The target is a type II toxin-antitoxin system RelE/ParE family toxin from Aequorivita.

Target sequence: MDFNLEFSREADIEFNTIDCFFCAIGVGARFHKDFHLQMMRIQSNPFQFQVRYGDIRIVHLKDFKYSIHYNVVNETITVLRILNQHQSY

Starting nanobody binder, numbered sequentially along its chain: QVQLVESGGGLVQAGGSLRLSCAASRRTSSIKIMAWFRQAPGKEREFVAKISLSSGTTTYGDSVKGRFTISRDNAEYLVYLQMDSLKPEDTAVYYCAASQKYYASGYPELYDYWGQGTQVTVSS

The two are predicted to dock like this:
Amino acid sequence: MDFNLEFSREADIEFNTIDCFFCAIGVGARFHKDFHLQMMRIQSNPFQFQVRYGDIRIVHLKDFKYSIHYNVVNETITVLRILNQHQSY
Amino acid sequence: QVQLVESGGGLVQAGGSLRLSCAASRRTSSIKIMAWFRQAPGKEREFVAKISLSSGTTTYGDSVKGRFTISRDNAEYLVYLQMDSLKPEDTAVYYCAASQKYYASGYPELYDYWGQGTQVTVSS
């Protein structure tokens, strides 16, 4: 049950920007652990989180106010965005 | 199997510049992040810079931000570290590293492949 994992260009930029910010204020390790945990949940069963809009599913970080937006197409998981939970789509 | 080979280390005077290169032994889409770390004697390995091979996004450690620049040549899986305004505190062995994850941070345990290191010595 292996899914390919990809990031959109937007998600790649967003991750690195957010990671840089949290590292600068001293909580980078905590952010990375939370993000990694959610990524492992997505990769272990990408269908466990229901579709929210279009074909997009959302996973919230536990201790940080960010969400991972992804879809699954042809056994590929694509992380589309990593957004602040209070941002408009 | 990916092998990383660093080059460009050497001796340079404080205030000077040096450019490091890191080449991957083969082009593989499985590598998502390439990074530089450094280790001075008696200290733990320190994150220097990383670059996403998919987006070109760069991140720097606080101690080198504004002085060092990481860049890439996509055609060769070749990554550079331009080091300007060098200080004696920058003296270390510099290691190239690569990760198969899109979300590797500045923590060494997140990197799957490592080079042998190249010595950089900055004299006063």

All structures and outcomes described here were computed, and none was measured in an experiment.

## Round 1: Y102→L

Y102→L in the binder's CDR3 lowered predicted binding relative to the parent, the best design so far and at this point the starting one. The tyrosine had rested against E6 and F7 on a target strand. Leucine kept those contacts and also reached target L5, so touching more residues was not enough. A broad aromatic ring may suit this surface better than a branched aliphatic group.

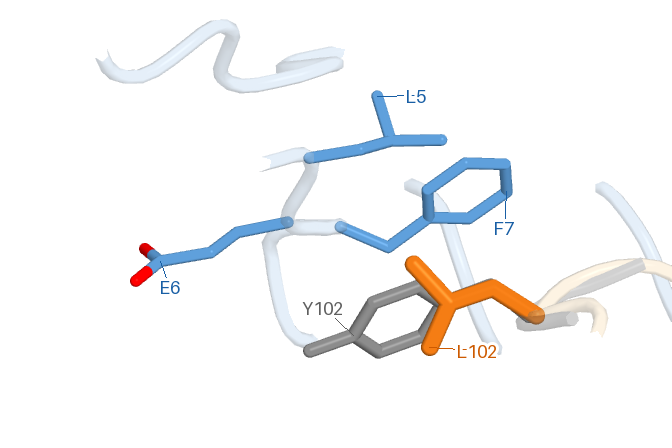
Y102→L beside target L5, E6 and F7, with the old side chain in gray, the new one in orange and target residues in blue. Each close-up shows one of several predicted models, with close polar atoms joined by dashes; the description keeps to bonds found in a majority of the models.

## Round 2: Y102→M

The Y102→M variant was predicted to engage the target less strongly than the parent did. The binder could not be placed reliably, so no new contacts could be read. Like leucine, methionine is hydrophobic but lacks the ring and hydroxyl, suggesting that hydrophobicity alone was insufficient beside target E6 and F7.

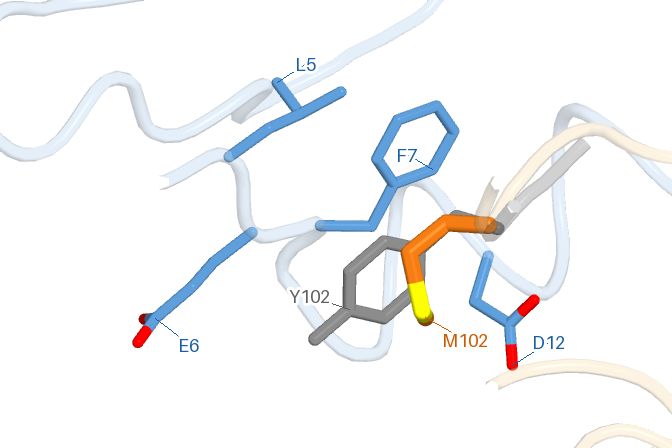
Y102→M with target L5, E6, F7 and D12.

## Round 3: S52→A, S55→I and Y107→F

Together, S52→A, S55→I and Y107→F appeared to diminish predicted affinity. Each removed a hydroxyl. The CDR2 serines had hydrogen-bonded to target D12, whereas A52 only grazed it and I55 leaned on R9 and D12. In CDR3, F107 lay against target G28, A29 and H32 but lacked the tyrosine's hydrogen bond to the A29 backbone. Binder Y103 also lost its backbone hydrogen bond to target H32. Losing polar contacts plausibly hurt, though no single substitution can be blamed.

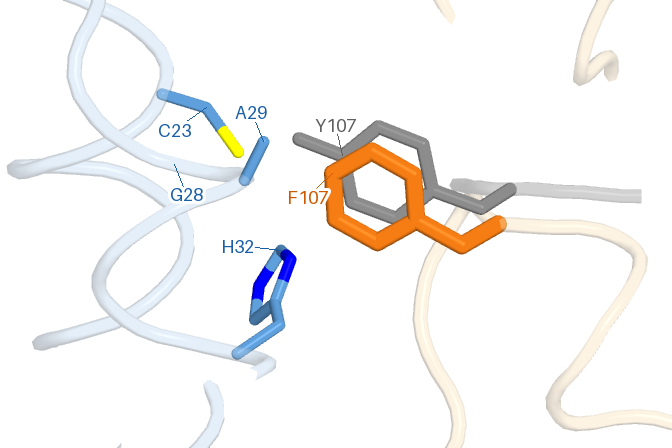
Y107→F with target C23, G28, A29 and H32.

## Round 4: S52→R

S52→R was evaluated alone, and the prediction was strongly unfavorable. The serine had hydrogen-bonded to target D12, and with arginine no dependable binding arrangement emerged. A positive charge beside an aspartate looks attractive, but arginine is far longer than serine and may not have fitted against this helix.

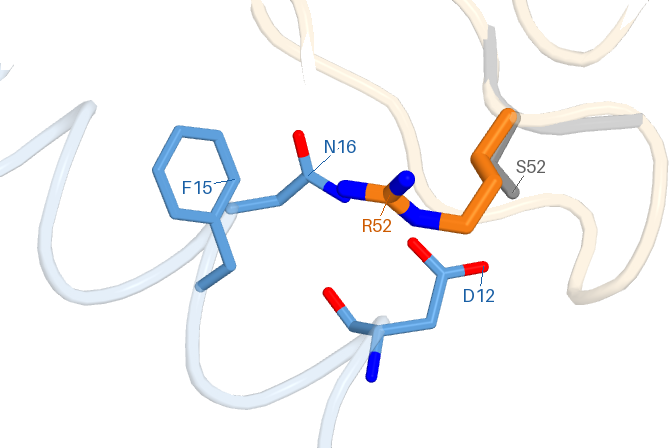
S52→R laid onto the parent's pose, with target D12, F15 and N16.

## Round 5: L110→F

L110→F in CDR3 raised predicted binding above the parent's. Leucine had contacted target H32, while phenylalanine covered both H32 and H36, one helical turn apart. The larger, flat ring probably made a better partner for these histidines. This variant became the parent.

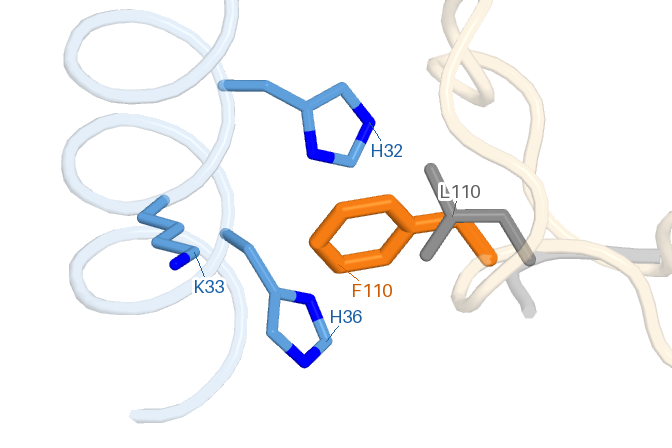
L110→F with target H32, K33 and H36.

## Round 6: F110→R

The F110→R variant was predicted to engage the target far less strongly than the parent did. The ring that had covered target H32 and H36 was gone, and the complex could no longer be modelled with confidence. With leucine workable and phenylalanine better, the position seemed to favor a nonpolar side chain over a flexible, charged one.

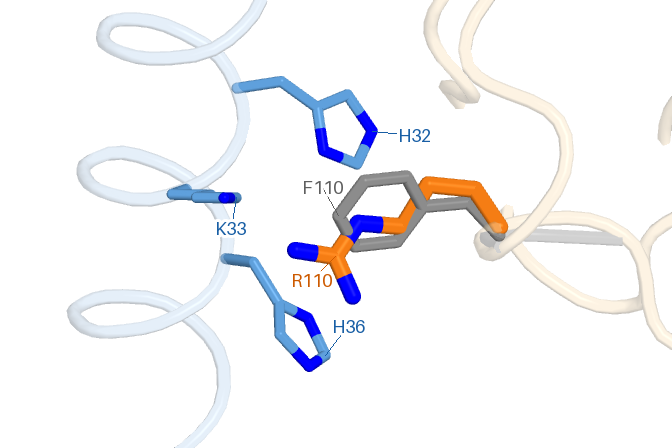
F110→R laid onto the parent's pose, with target H32, K33 and H36.

## Round 7: T59→V, Y102→I and Y107→N

T59→V, Y102→I and Y107→N together appeared to diminish predicted affinity sharply. In CDR2, V59 sat more firmly on target N16 than threonine had. However, I102 touched only target F7, giving up the packing and hydrogen bond that tyrosine made with E6 in this parent. N107 had no stable partner, and binder S54 lost its hydrogen bond to target D12. Removing both tyrosines probably outweighed any gain at position 59.

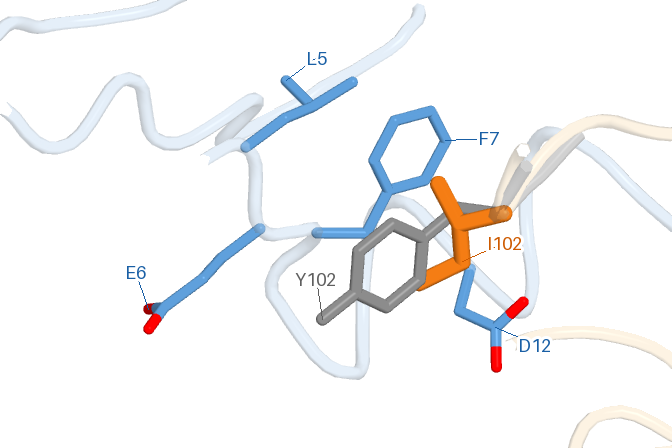
Y102→I with target L5, E6, F7 and D12.

## Round 8: Y107→H

The computed verdict on Y107→H was unfavorable. Tyrosine had lain across target G28 and A29 and hydrogen-bonded to the A29 backbone, while histidine retained only packing on A29. Glycine and alanine leave a helix backbone accessible, and the shorter histidine may have been unable to reach it as tyrosine's hydroxyl could.

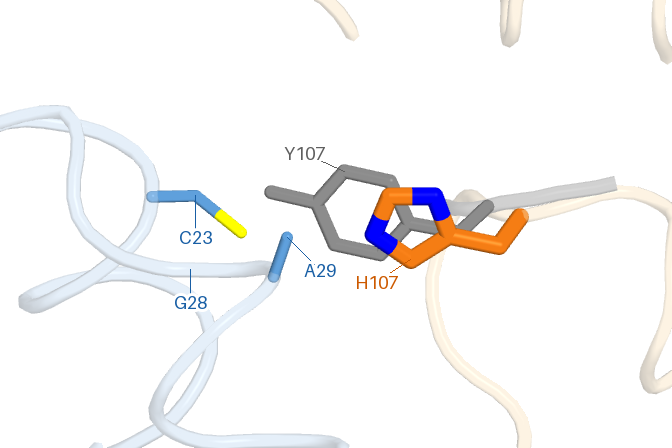
Y107→H with target C23, G28 and A29.

## Round 9: G106→P

G106→P in CDR3 sent predicted binding far below the parent's. Glycine had made no lasting contact, and proline gained one with target C23, so the contacts did not explain the result. Glycine permits backbone angles that proline cannot adopt, and the loop may have needed that freedom to position its tyrosines.

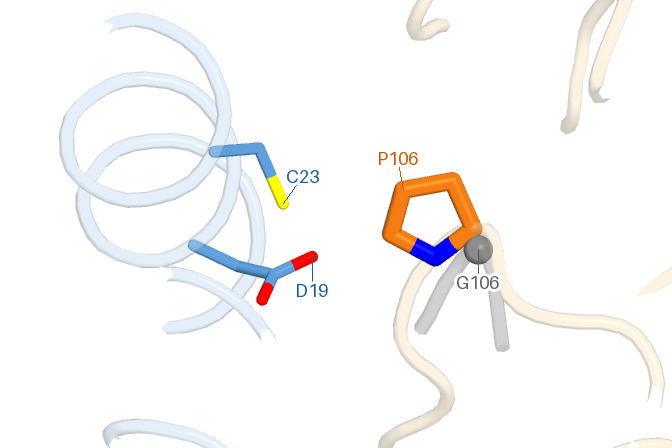
G106→P with target D19 and C23.

## Round 10: S105→K

The S105→K variant was expected to engage the target much more weakly than the parent did. In the parent, this CDR3 serine sat against target H32 and made a backbone hydrogen bond with it. Lysine yielded no trustworthy model of the complex. Although target D19 offered an opposite charge nearby, the space was probably too tight for a long side chain.

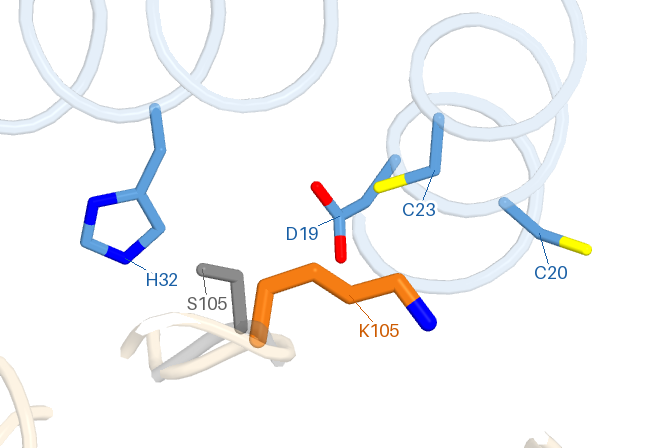
S105→K laid onto the parent's pose, with target D19, C20, C23 and H32.

## Round 11: S54→Y, Y102→A and S105→L

Combined, S54→Y, Y102→A and S105→L appeared to cut predicted affinity greatly. In CDR2, Y54 traded the serine's hydrogen bond to target D12 for packing on E6. A102 touched target L5 and F7 but not E6, and L105 lay against F15 and D19 instead of H32. The whole binder shifted, breaking the salt bridge from its K50 to target D19 and the hydrogen bond from its S52 to D12. The new bulk may have displaced it, but the individual effects could not be separated.

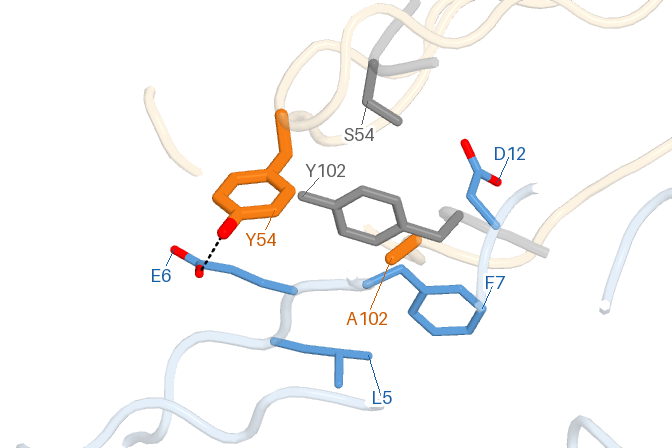
Y102→A and S54→Y with target L5, E6, F7 and D12.

## Round 12: S52→D, Y103→T and S105→H

For S52→D, Y103→T and S105→H together, the prediction was strongly unfavorable. No reliable placement was found. Binder Y103 had nestled among target F7, F15, F35, H36 and M39, with hydrogen bonds to H32 and H36, and threonine is probably too small to fill that largely hydrophobic pocket. D52 also put a negative charge where serine had bonded to target D12, and H105 added bulk near H32. Any of these could have contributed.

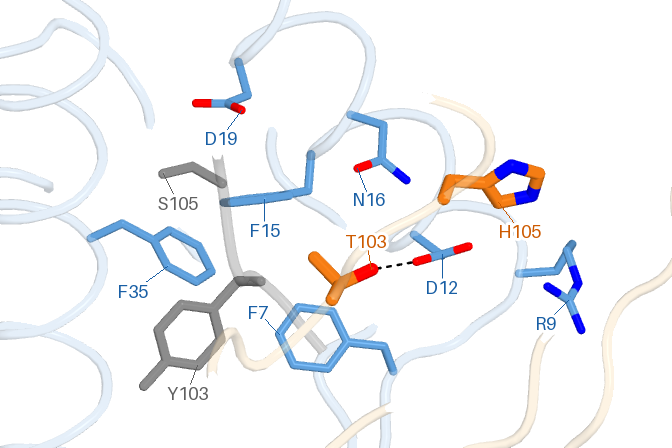
Y103→T and S105→H with target F7, R9, D12, F15, N16, D19 and F35.

## Round 13: T57→S

T57→S in CDR2 left predicted binding about level with the parent's. Threonine had packed against target N16, and serine, a methyl group smaller, only brushed it. That contact apparently contributed little. The parent was kept, with L110→F still its only substitution.

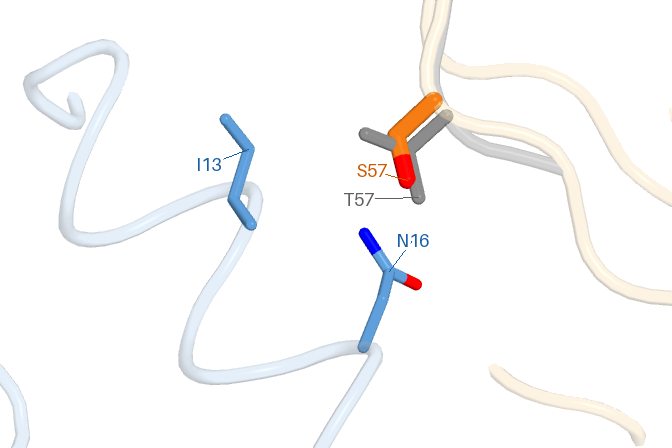
T57→S with target I13 and N16.

## Round 14: S105→A

The S105→A variant was predicted to engage the target more strongly than the parent did. Alanine settled against target F15 in place of the serine's contacts with H32, and the variant came out ahead despite losing the salt bridge between binder K50 and target D19. Since lysine, leucine and histidine here had all appeared in poorer designs, the likely preference was for something small and nonpolar. This variant became the parent.

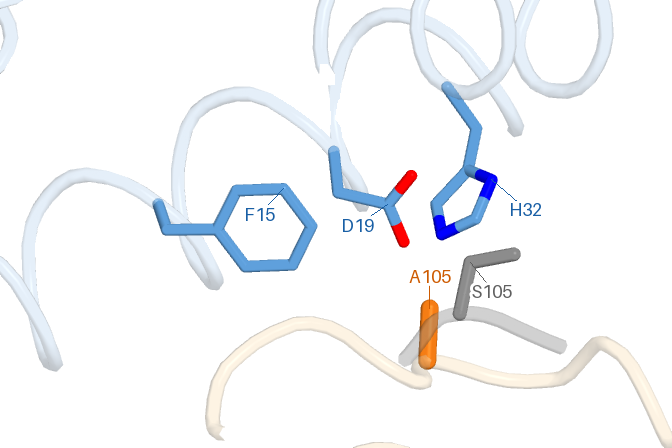
S105→A with target F15, D19 and H32.

## Round 15: S55→R

S55→R appeared to diminish predicted affinity greatly. Serine had hydrogen-bonded to target D12, but arginine reached instead to the F7 backbone and lay against R9. Binder S52 also lost its bond to target D12, although Y107 gained one to D19. Disrupting the serines' hold on D12, while bringing two arginines together, probably cost more than the new bonds returned.

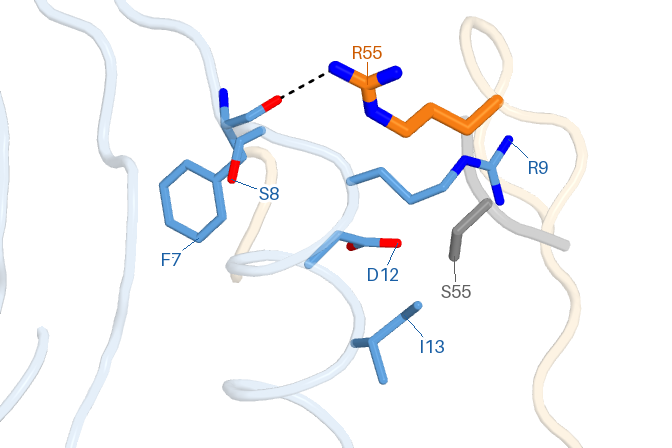
S55→R with target F7, S8, R9, D12 and I13.

## Round 16: A104→E

A104→E in CDR3 was assessed next, and the computed result was strongly unfavorable. Alanine had only skimmed target H32, and glutamate made faint contacts with F15, N16 and H32 without forming a salt bridge. Binder Y102 lost its hydrogen bond to target E6, and binder F110 came away from H36. An unpaired charge in a confined spot may have unsettled the loop.

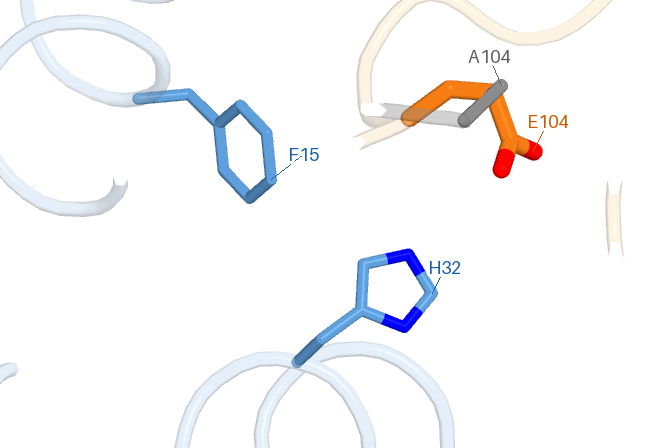
A104→E with target F15 and H32.

## Round 17: I33→S, S54→N and T59→L

I33→S, S54→N and T59→L together raised predicted binding above the parent's. Position 33, in CDR1, had no consistent target contact before or after. S54 had only grazed target R9 and D12, whereas N54 hydrogen-bonded to E6 and the F7 backbone, which suits an amide able to both donate and accept. L59 firmed up a marginal contact with target N16.

Elsewhere, binder Y107 gained a hydrogen bond to target D19 and lost the one to A29, while binder K50 lost its bond to N16. The new contacts at 54 and 59 offer a plausible explanation, but none of the substitutions was tested alone. All three passed into the new parent.

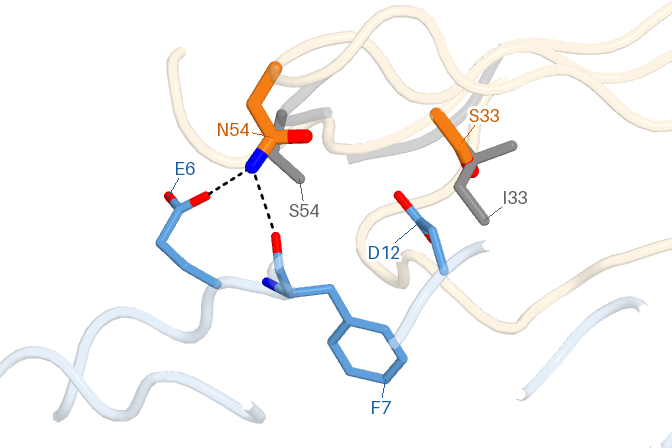
S54→N and I33→S with target E6, F7 and D12, the old binder laid onto the new pose.

## Round 18: S52→N, N54→H and Y102→K

The variant with S52→N, N54→H and Y102→K was predicted to engage the target far less strongly than the parent did. N52 lacked the serine's hydrogen bond to target D12, and H54 kept neither of the asparagine's bonds to the strand. K102 stayed against target F7 and formed a salt bridge with E6, but binder K32 lost its own salt bridge to that glutamate. The charge pair had in effect changed hands, probably leaving little to offset the losses.

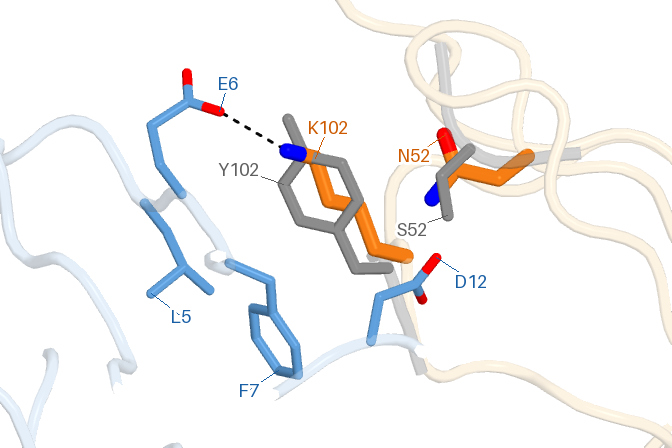
Y102→K and S52→N with target L5, E6, F7 and D12.

## Round 19: Y107→M

Y107→M appeared to diminish predicted affinity sharply. In this parent, tyrosine packed against target D19 and H32 and hydrogen-bonded to D19 and the G28 backbone. Methionine touched A29 and H32 but made neither bond. CDR2 contacts also rearranged, with binder L59 leaving target N16 and K50 bonding to it again. As with histidine, the loss suggested a need for tyrosine's reach and hydroxyl.

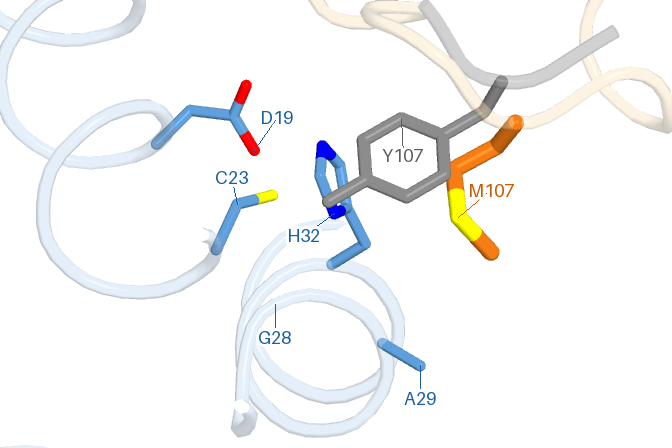
Y107→M with target D19, C23, G28, A29 and H32.

## What this target wants from a binder

The best design came from round 17 and carried I33→S, S54→N, T59→L, S105→A and L110→F. Its predicted binding was far better than the starting design's, and its interface was modelled with confidence.

Final sequence: QVQLVESGGGLVQAGGSLRLSCAASRRTSSIKSMAWFRQAPGKEREFVAKISLNSGTTLYGDSVKGRFTISRDNAEYLVYLQMDSLKPEDTAVYYCAASQKYYAAGYPEFYDYWGQGTQVTVSS

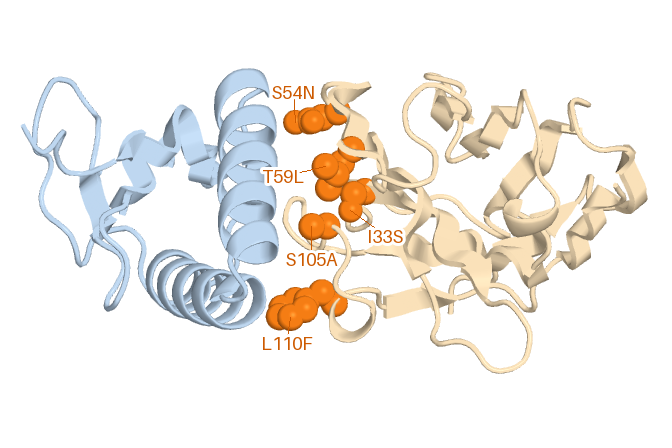
The final complex, with the target in pale blue, the binder in pale orange and side chains that differ from the start as orange spheres.

The predictions favor aromatic side chains at key CDR3 positions. Binder Y103 filled the pocket formed by target F7, F15, H32, F35, H36 and M39, although it was never changed alone. Y102 at target E6 and F7, and Y107 at D19, G28 and H32, combined packing with hydrogen bonding, and every design replacing either fared worse. F110 covered target H32 and H36. Between these rings, the models favor small residues: A104, A105 and G106.

In CDR2, the predictions favor short polar side chains, with S52 and S55 bonding to target D12, and N54 to E6 and the F7 backbone. Binder K32 in CDR1 added bonds to target N4 and E6. Position 57 accepted threonine or serine, while the support for N54, L59 and S33 came only from their joint test.

The models argue against long charged side chains at binder positions 52, 55, 104, 105 and 110, even when an opposite charge lies nearby, and against proline at 106. New contacts were no guarantee of better predicted binding, especially when they displaced the hydrogen bonds and aromatic packing already in place.